# Mutations in a minibinder designed against a CSD domain-containing protein

The target is a CSD domain-containing protein from the Sinorhizobium/Ensifer group.

Target sequence: MITGTIMRFDFNRGYGFVKPEDGSRAVYVDARALYRSGIKSIFPGQTFRFEIWKDEKGRIAARNLRL

Starting binder: SRAYRKKLIKLAAEILLRFGVEGAEEIISKLEEAEGDAEAIAEVLEEVLKKNPGMEDLQFYLNSVIYLLLNGDPDDGKDMVKDVLKSVKEAVQ

In silico complex, binder last:
């Protein structure tokens, strides 16, 4: 798992980005990933541990997020 | 893919201009020169993000463009492109 901070999350579109603490490229996160991780509320700057996952189309997203 | 990448550069240019990013015209020229290389385009945009850390909406929109550049299937990403463009046009400086 890696650590990062959530940036602005757009609740109307259901996605946002988590910036890894090592300064690497921000990672896409959507509402489904948050819901499946049991995360019910978020604020910009909130820290998460998470996994980077690549789907069958090559899209990279955050999964298994924990406070 | 060339047409999709060109659309994403135009979207990025719109974002830079609407948010009043310093040196936007020079940055747009760099994006156009890098059109053939999605990673090069992303690197130009990441420098903008580094220079403007407090601009939360700019951060969101440019990260969306980078995501589409590097992870997008043009057919799968078209809804996000349209939604980002609509939101950028509604964000008045």
């Amino acid at each position: 798992m890696i650590t990062g901070t959530i940036m602005r999350f757009d609740f109307n579109r259901g996605y946002g980005f988590v910036k890894p603490e090592d300064g690497s490229r921000a990672v896409y996160v959507d509402a489904r990933a948050l819901y499946r991780s049991g995360i019910k509320s978020i604020f910009p700057g909130q820290t998460f541990r998470f996994e980077i996952w690549k789907d069958e189309k090559g899209r990279i997203a955050a999964r298994n997020l924990r406070l | 893919s060339r047409a999709y990448r060109k659309k994403l550069i135009k979207l990025a240019a719109e974002i830079l201009l609407r948010f009043g990013v310093e040196g936007a015209e020079e940055i747009i020229s760099k994006l156009e020169e890098a059109e053939g290389d999605a990673e090069a385009i992303a690197e130009v945009l990441e420098e903008v993000l580094k220079k403007n850390p407090g601009m939360e909406d700019l951060q969101f929109y440019l990260n969306s463009v980078i995501y589409l550049l590097l992870n997008g299937d043009p057919d799968d990403g078209k809804d996000m492109v349209k939604d980002v463009l609509k939101s950028v046009k509604e964000a008045v400086q």

All structures and binding outcomes described here are computed, and none comes from an assay.

## 1. Binder positions 46, 60 and 70

Mutating glutamate 46 to aspartate, phenylalanine 60 to methionine and leucine 70 to glutamate is computed to be unfavorable against the starting design, which remains the current lead. Asp46 hardly reaches target Arg25, whose salt bridge passes to Glu70. Met60, in helix 4, still meets target Tyr15 and Phe17 but trades Arg8 and Asp10 for Arg13 and Gly16. Losing its aromatic ring may contribute.

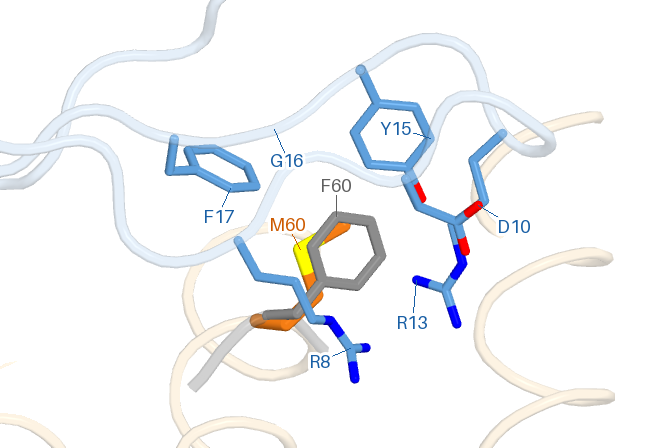
Phenylalanine 60 to methionine (old side chain gray, new orange), with target Arg8, Asp10, Arg13, Tyr15, Gly16 and Phe17 in blue. Here and below, any dashes link polar atoms that lie close in one sampled model; a bond that most other predictions lack is treated as absent in the text.

## 2. Binder positions 46 and 64

With glutamate 46 to proline and serine 64 to asparagine, the modelled interaction gets much weaker. The candidate cannot be placed reliably, so its contacts are unknown. Proline cannot replace the salt bridge to target Arg25 and may distort helix 3, while asparagine may crowd target Phe17.

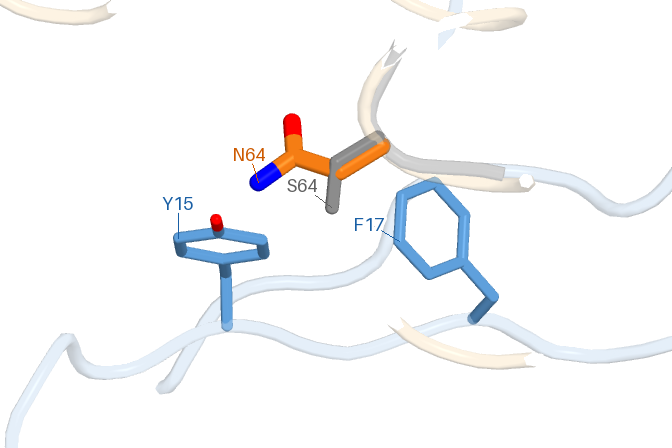
Serine 64 to asparagine, overlaid on the earlier pose, beside target Tyr15 and Phe17.

## 3. Binder positions 56, 64 and 76

The combination of glutamate 56 to aspartate, serine 64 to aspartate and aspartate 76 to arginine is computed to be unfavorable. Asp56 loses a marginal contact with target Arg8, whereas Asp64 gains a salt bridge to target Arg13 and a hydrogen bond to Tyr15. The loop charge reversal is a plausible liability: Arg76 gives up a salt bridge to target Lys57 and sits near the similarly charged Arg59.

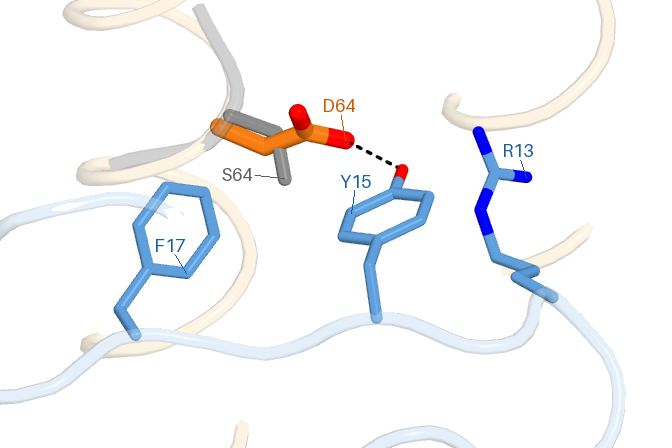
Serine 64 to aspartate, with target Arg13, Tyr15 and Phe17.

## 4. Binder positions 46 and 70

Glutamate 46 to asparagine, paired with leucine 70 to histidine, makes the modelled interaction far weaker. No dependable pose emerges. Both original side chains lie against target Arg25, so removing an acid and a nonpolar contact together may leave that arginine poorly held.

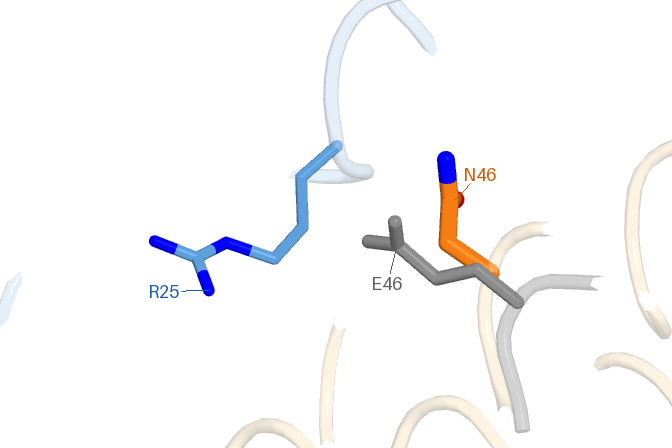
Glutamate 46 to asparagine, near target Arg25.

## 5. Binder positions 46 and 71

The modelled interaction gets weaker with glutamate 46 to tyrosine and asparagine 71 to arginine. Tyr46 rests on target Arg25 and hydrogen-bonds to the Gly23 backbone, but forms no salt bridge, and binder Leu70 loses contact with Arg25. Arg71 forfeits the hydrogen bond to the backbone of target Ile60 and brings positive charge beside Arg59, which is probably repulsive.

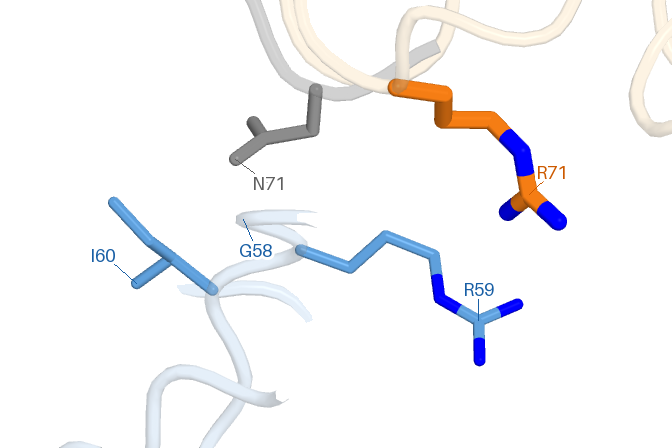
Asparagine 71 to arginine, with target Gly58, Arg59 and Ile60.

## 6. Binder positions 39 and 42

Changing glutamate 39 to valine and alanine 42 to valine is computed to be unfavorable. Val39 loses the salt bridge to target Arg25, and Val42, like the alanine, only grazes that residue. The cost could reflect lost negative charge or valine's poor suitability for helix 3.

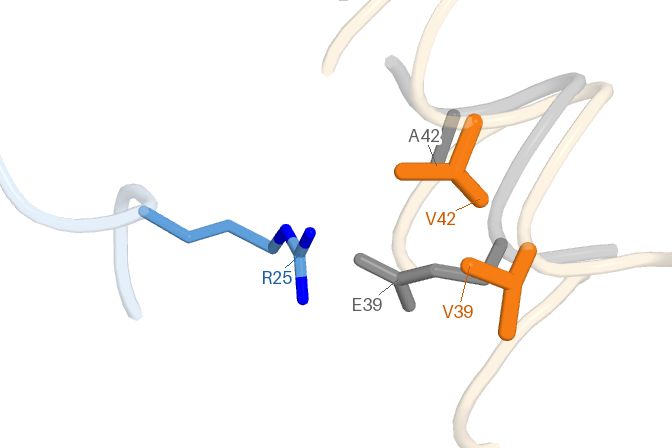
Glutamate 39 to valine and alanine 42 to valine, near target Arg25.

## 7. Binder positions 60 and 76

A candidate with phenylalanine 60 to glutamine and aspartate 76 to serine shows a weaker modelled interaction. Phenylalanine spans target Arg8, Asp10, Tyr15 and Phe17, whereas glutamine retains only Phe17. Ser76 no longer engages target Lys57. New salt bridges from binder Asp75 to target Arg59 and binder Asp83 to target Arg13 apparently fail to compensate.

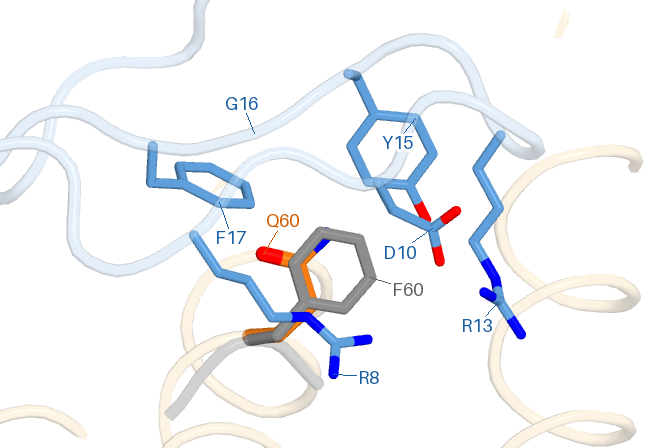
Phenylalanine 60 to glutamine, with target Arg8, Asp10, Arg13, Tyr15, Gly16 and Phe17.

## 8. Binder positions 59, 64 and 67

Together, glutamine 59 to phenylalanine, serine 64 to methionine and tyrosine 67 to lysine are computed to be strongly unfavorable. The candidate's placement is uncertain. In the current lead, Gln59 touches target Met7, Ser64 meets Phe17, and Tyr67 covers Phe17 and Tyr28. Enlarging two side chains and replacing a ring with a charge probably spoils the fit of helix 4.

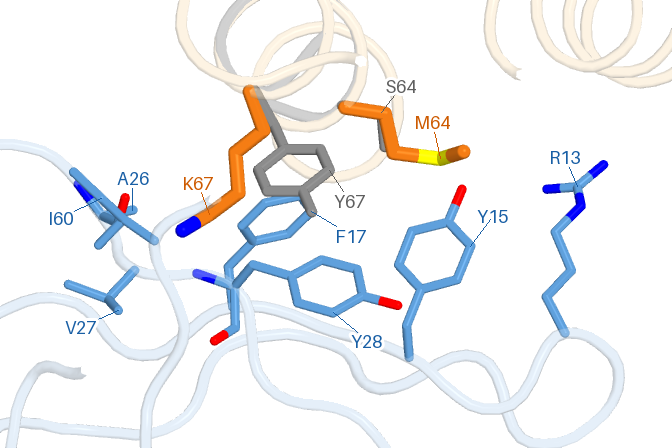
Tyrosine 67 to lysine and serine 64 to methionine, overlaid on the earlier pose, with target Arg13, Tyr15, Phe17, Ala26, Val27, Tyr28 and Ile60.

## 9. Binder positions 43, 80 and 86

With glutamate 43 to lysine, methionine 80 to arginine and lysine 86 to glutamate, the modelled interaction gets much stronger, and this candidate becomes the current lead. Where Met80 touched target Tyr15, Arg80 lies against Tyr28 and forms a salt bridge with Asp55, despite nearby Arg32 and Arg59. Elsewhere in helix 5, binder Val84 now contacts both target tyrosines and binder Ser87 hydrogen-bonds to Tyr15, while binder Asp83 releases target Arg13. Lys43 and Glu86 only brush the target. Arg80 is thus a plausible contributor, although no candidate isolates it.

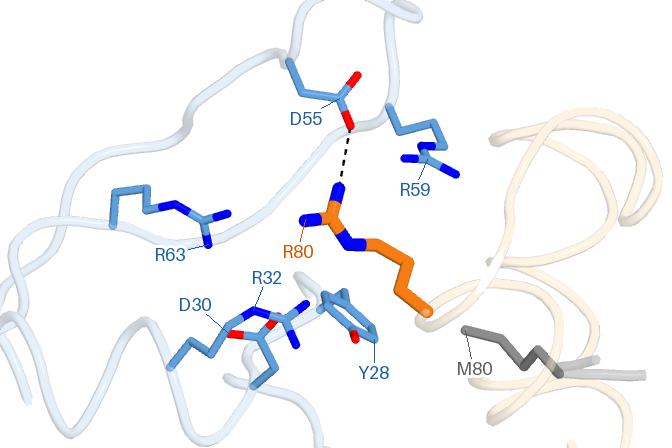
Methionine 80 to arginine, with the old binder overlaid on the new pose, among target Tyr28, Asp30, Arg32, Asp55, Arg59 and Arg63.

## 10. Binder positions 56 and 63

Adding glutamate 56 to isoleucine and asparagine 63 to aspartate is computed to be favorable, and both are carried forward in the current lead. Ile56 exchanges a marginal contact with target Pro44 for nonpolar packing on Met7. Asp63 keeps target Phe17 and adds Ala26 and a salt bridge to Lys19. Binder Gln59 shifts from target Met7 to a hydrogen bond with Lys19, and binder Tyr61 now rests on target Arg8. Both mutations appear to suit their surroundings.

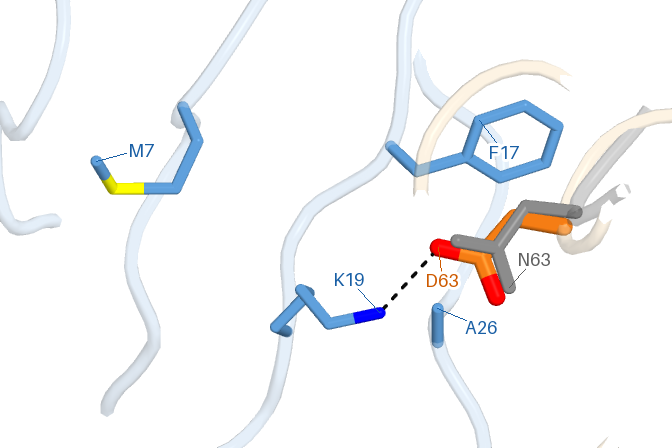
Asparagine 63 to aspartate, with target Met7, Phe17, Lys19 and Ala26.

## 11. Binder positions 46 and 75

Glutamate 46 to aspartate with aspartate 75 to glutamate weakens the modelled interaction. Asp46 retains the salt bridge to target Arg25, and Glu75 makes only a faint contact with Arg59. The cost may be indirect: binder Asp79 loses its bridges to target Lys57 and Arg59, and binder Ser64 its hydrogen bond to target Tyr15.

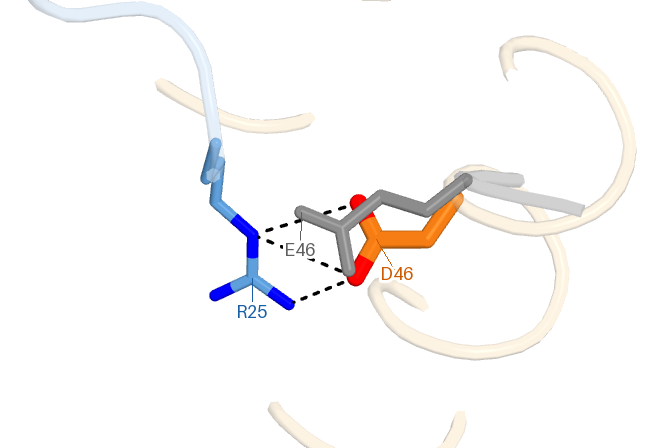
Glutamate 46 to aspartate, near target Arg25.

## 12. Binder positions 57 and 63

The modelled interaction falls sharply with aspartate 57 to glutamate and aspartate 63 to valine. The model finds no trustworthy pose. Glu57 keeps the charge that paired with target Arg8 but lengthens the side chain. Val63 cannot pair with target Lys19, and its branched shape may fit poorly beside Phe17.

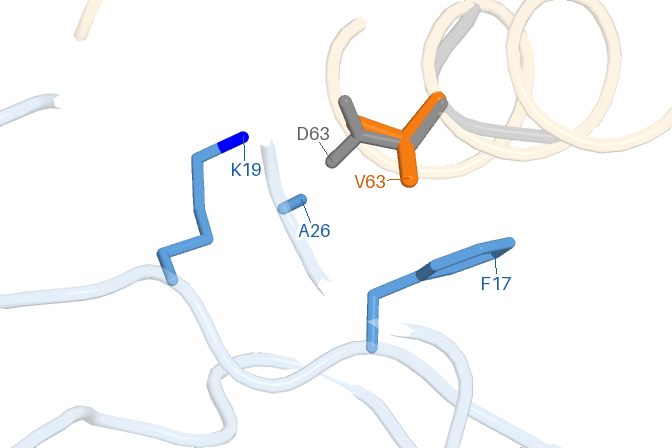
Aspartate 63 to valine, overlaid on the earlier pose, with target Phe17, Lys19 and Ala26.

## 13. Binder positions 56, 79 and 81

Isoleucine 56 to leucine, aspartate 79 to alanine and valine 81 to arginine are together computed to be highly unfavorable. Leu56 preserves the contact with target Met7. Ala79 drops the salt bridges to target Lys57 and Arg59, while Arg81 replaces packing on Arg59 with a like charge. Binder Lys78 also approaches target Lys57, suggesting repulsion across this basic patch, and binder Tyr61 loses target Arg8.

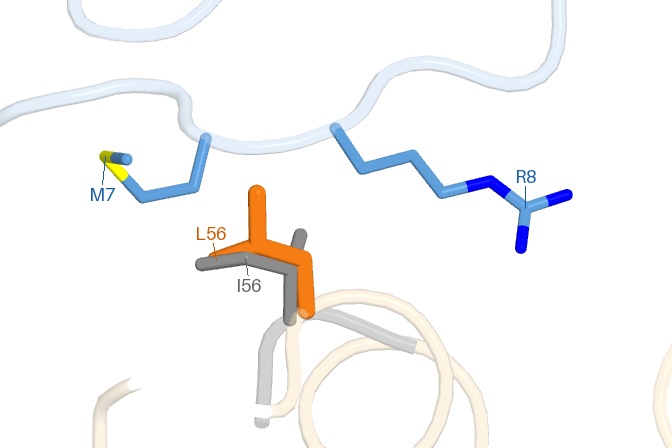
Isoleucine 56 to leucine, with target Met7 and Arg8.

## 14. Binder positions 46, 78 and 79

Glutamate 46 to aspartate, lysine 78 to alanine and aspartate 79 to glutamate leave the modelled interaction essentially unchanged, and the current lead is retained. Asp46 still pairs with target Arg25, and Ala78 skims Arg59. Glu79 loses the bridges to target Lys57 and Arg59, and binder Gln59 and Asp63 lose their polar bonds to target Lys19. The contacts do not explain why these losses are tolerated.

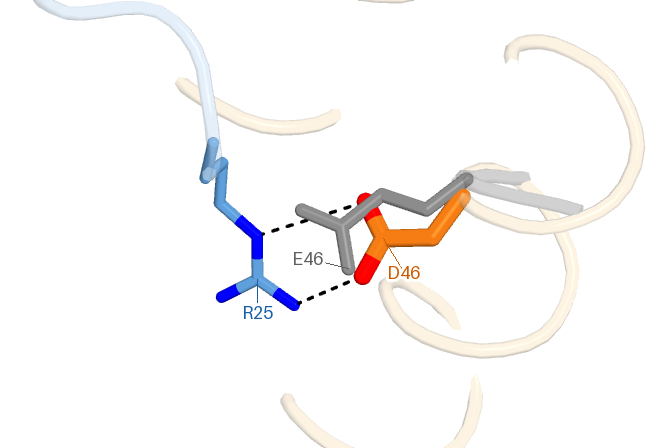
Glutamate 46 to aspartate, beside target Arg25.

## 15. Binder positions 61, 63 and 87

Mutating tyrosine 61 to phenylalanine, aspartate 63 to glutamate and serine 87 to glycine is computed to be unfavorable. Phe61 stays against target Arg8 but cannot hydrogen-bond to it. Glu63 keeps target Phe17 and Ala26 yet misses Lys19. Gly87 loses target Tyr15, scarcely meets Arg13 and may loosen helix 5. Binder Asp79 also loses its salt bridges, so several losses may add up.

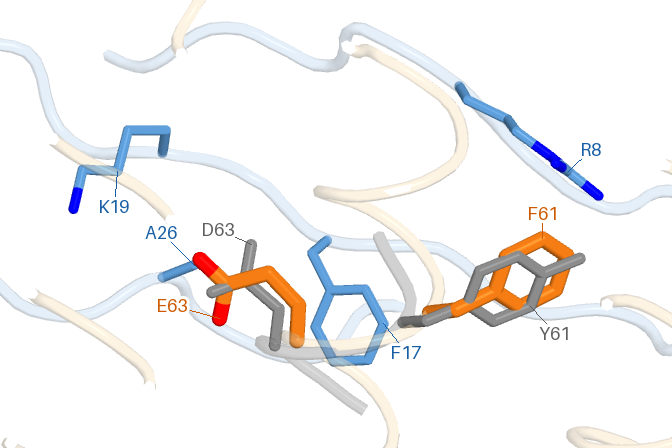
Aspartate 63 to glutamate and tyrosine 61 to phenylalanine, with target Arg8, Phe17, Lys19 and Ala26.

## 16. Binder positions 39, 43 and 87

The modelled interaction holds about steady with glutamate 39 to aspartate, lysine 43 to proline and serine 87 to alanine, so the current lead stands. Asp39 loses the salt bridge to target Arg25, and Pro43 makes no lasting target contact. Ala87 still sits against target Arg13 and Tyr15, suggesting that packing here matters more than serine's hydrogen bond.

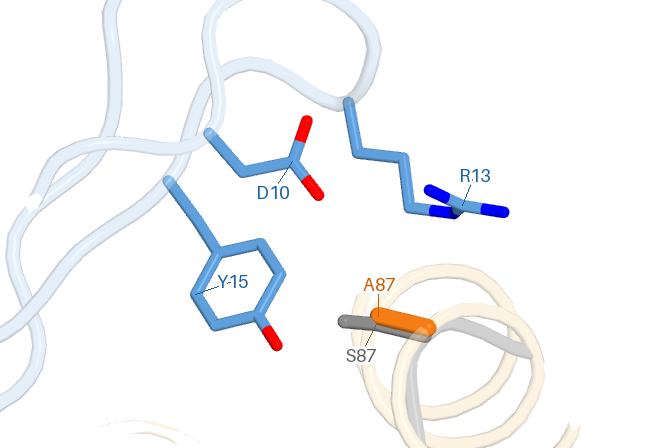
Serine 87 to alanine, with target Asp10, Arg13 and Tyr15.

## Final design and target preferences

Candidate 10 is the best overall, with a confidently modelled interface and much stronger predicted binding than the starting design. It carries Lys43, Ile56, Asp63, Arg80 and Glu86.

Final binder: SRAYRKKLIKLAAEILLRFGVEGAEEIISKLEEAEGDAEAIAKVLEEVLKKNPGMIDLQFYLDSVIYLLLNGDPDDGKDRVKDVLESVKEAVQ

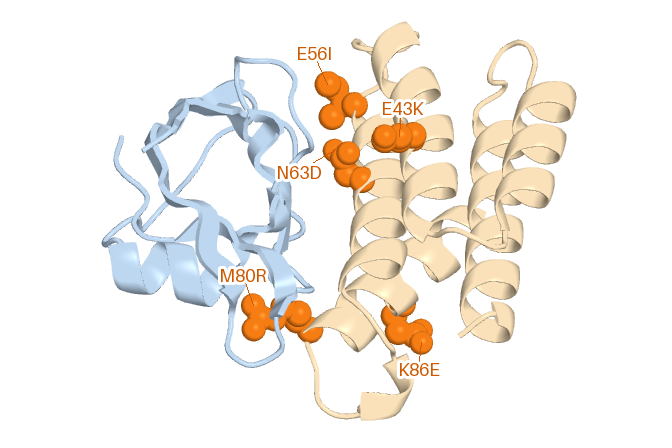
The final complex, with the target pale blue, the binder pale orange and side chains that differ from the start as orange spheres.

Because mutations are tested in groups, preferences at individual positions are inferences. The predictions favor covering target Tyr15, Phe17 and Tyr28 with aromatic residues at binder positions 60 and 67, supported by Val84 and small side chains at 64 and 87. They also favor a nonpolar residue at binder position 56 against target Met7, and binder Arg80 lying along target Tyr28 to reach Asp30 and Asp55.

Around this core, the predictions favor acids facing the target's basic residues: binder Asp57 at Arg8, Asp63 at Lys19, Glu39 and Glu46 at Arg25, and Asp76 and Asp79 at Lys57 or Arg59. Some of these bridges can be lost without a computed penalty when the acid is merely exchanged for another. Binder Tyr61 and Asn71 add hydrogen bonds to target Arg8 and the Ile60 backbone, respectively.

The predictions argue against arginine at binder positions 71, 76 and 81 near target Arg59, larger residues at 64, and loss of the rings at 60 and 67 or the acid at 46.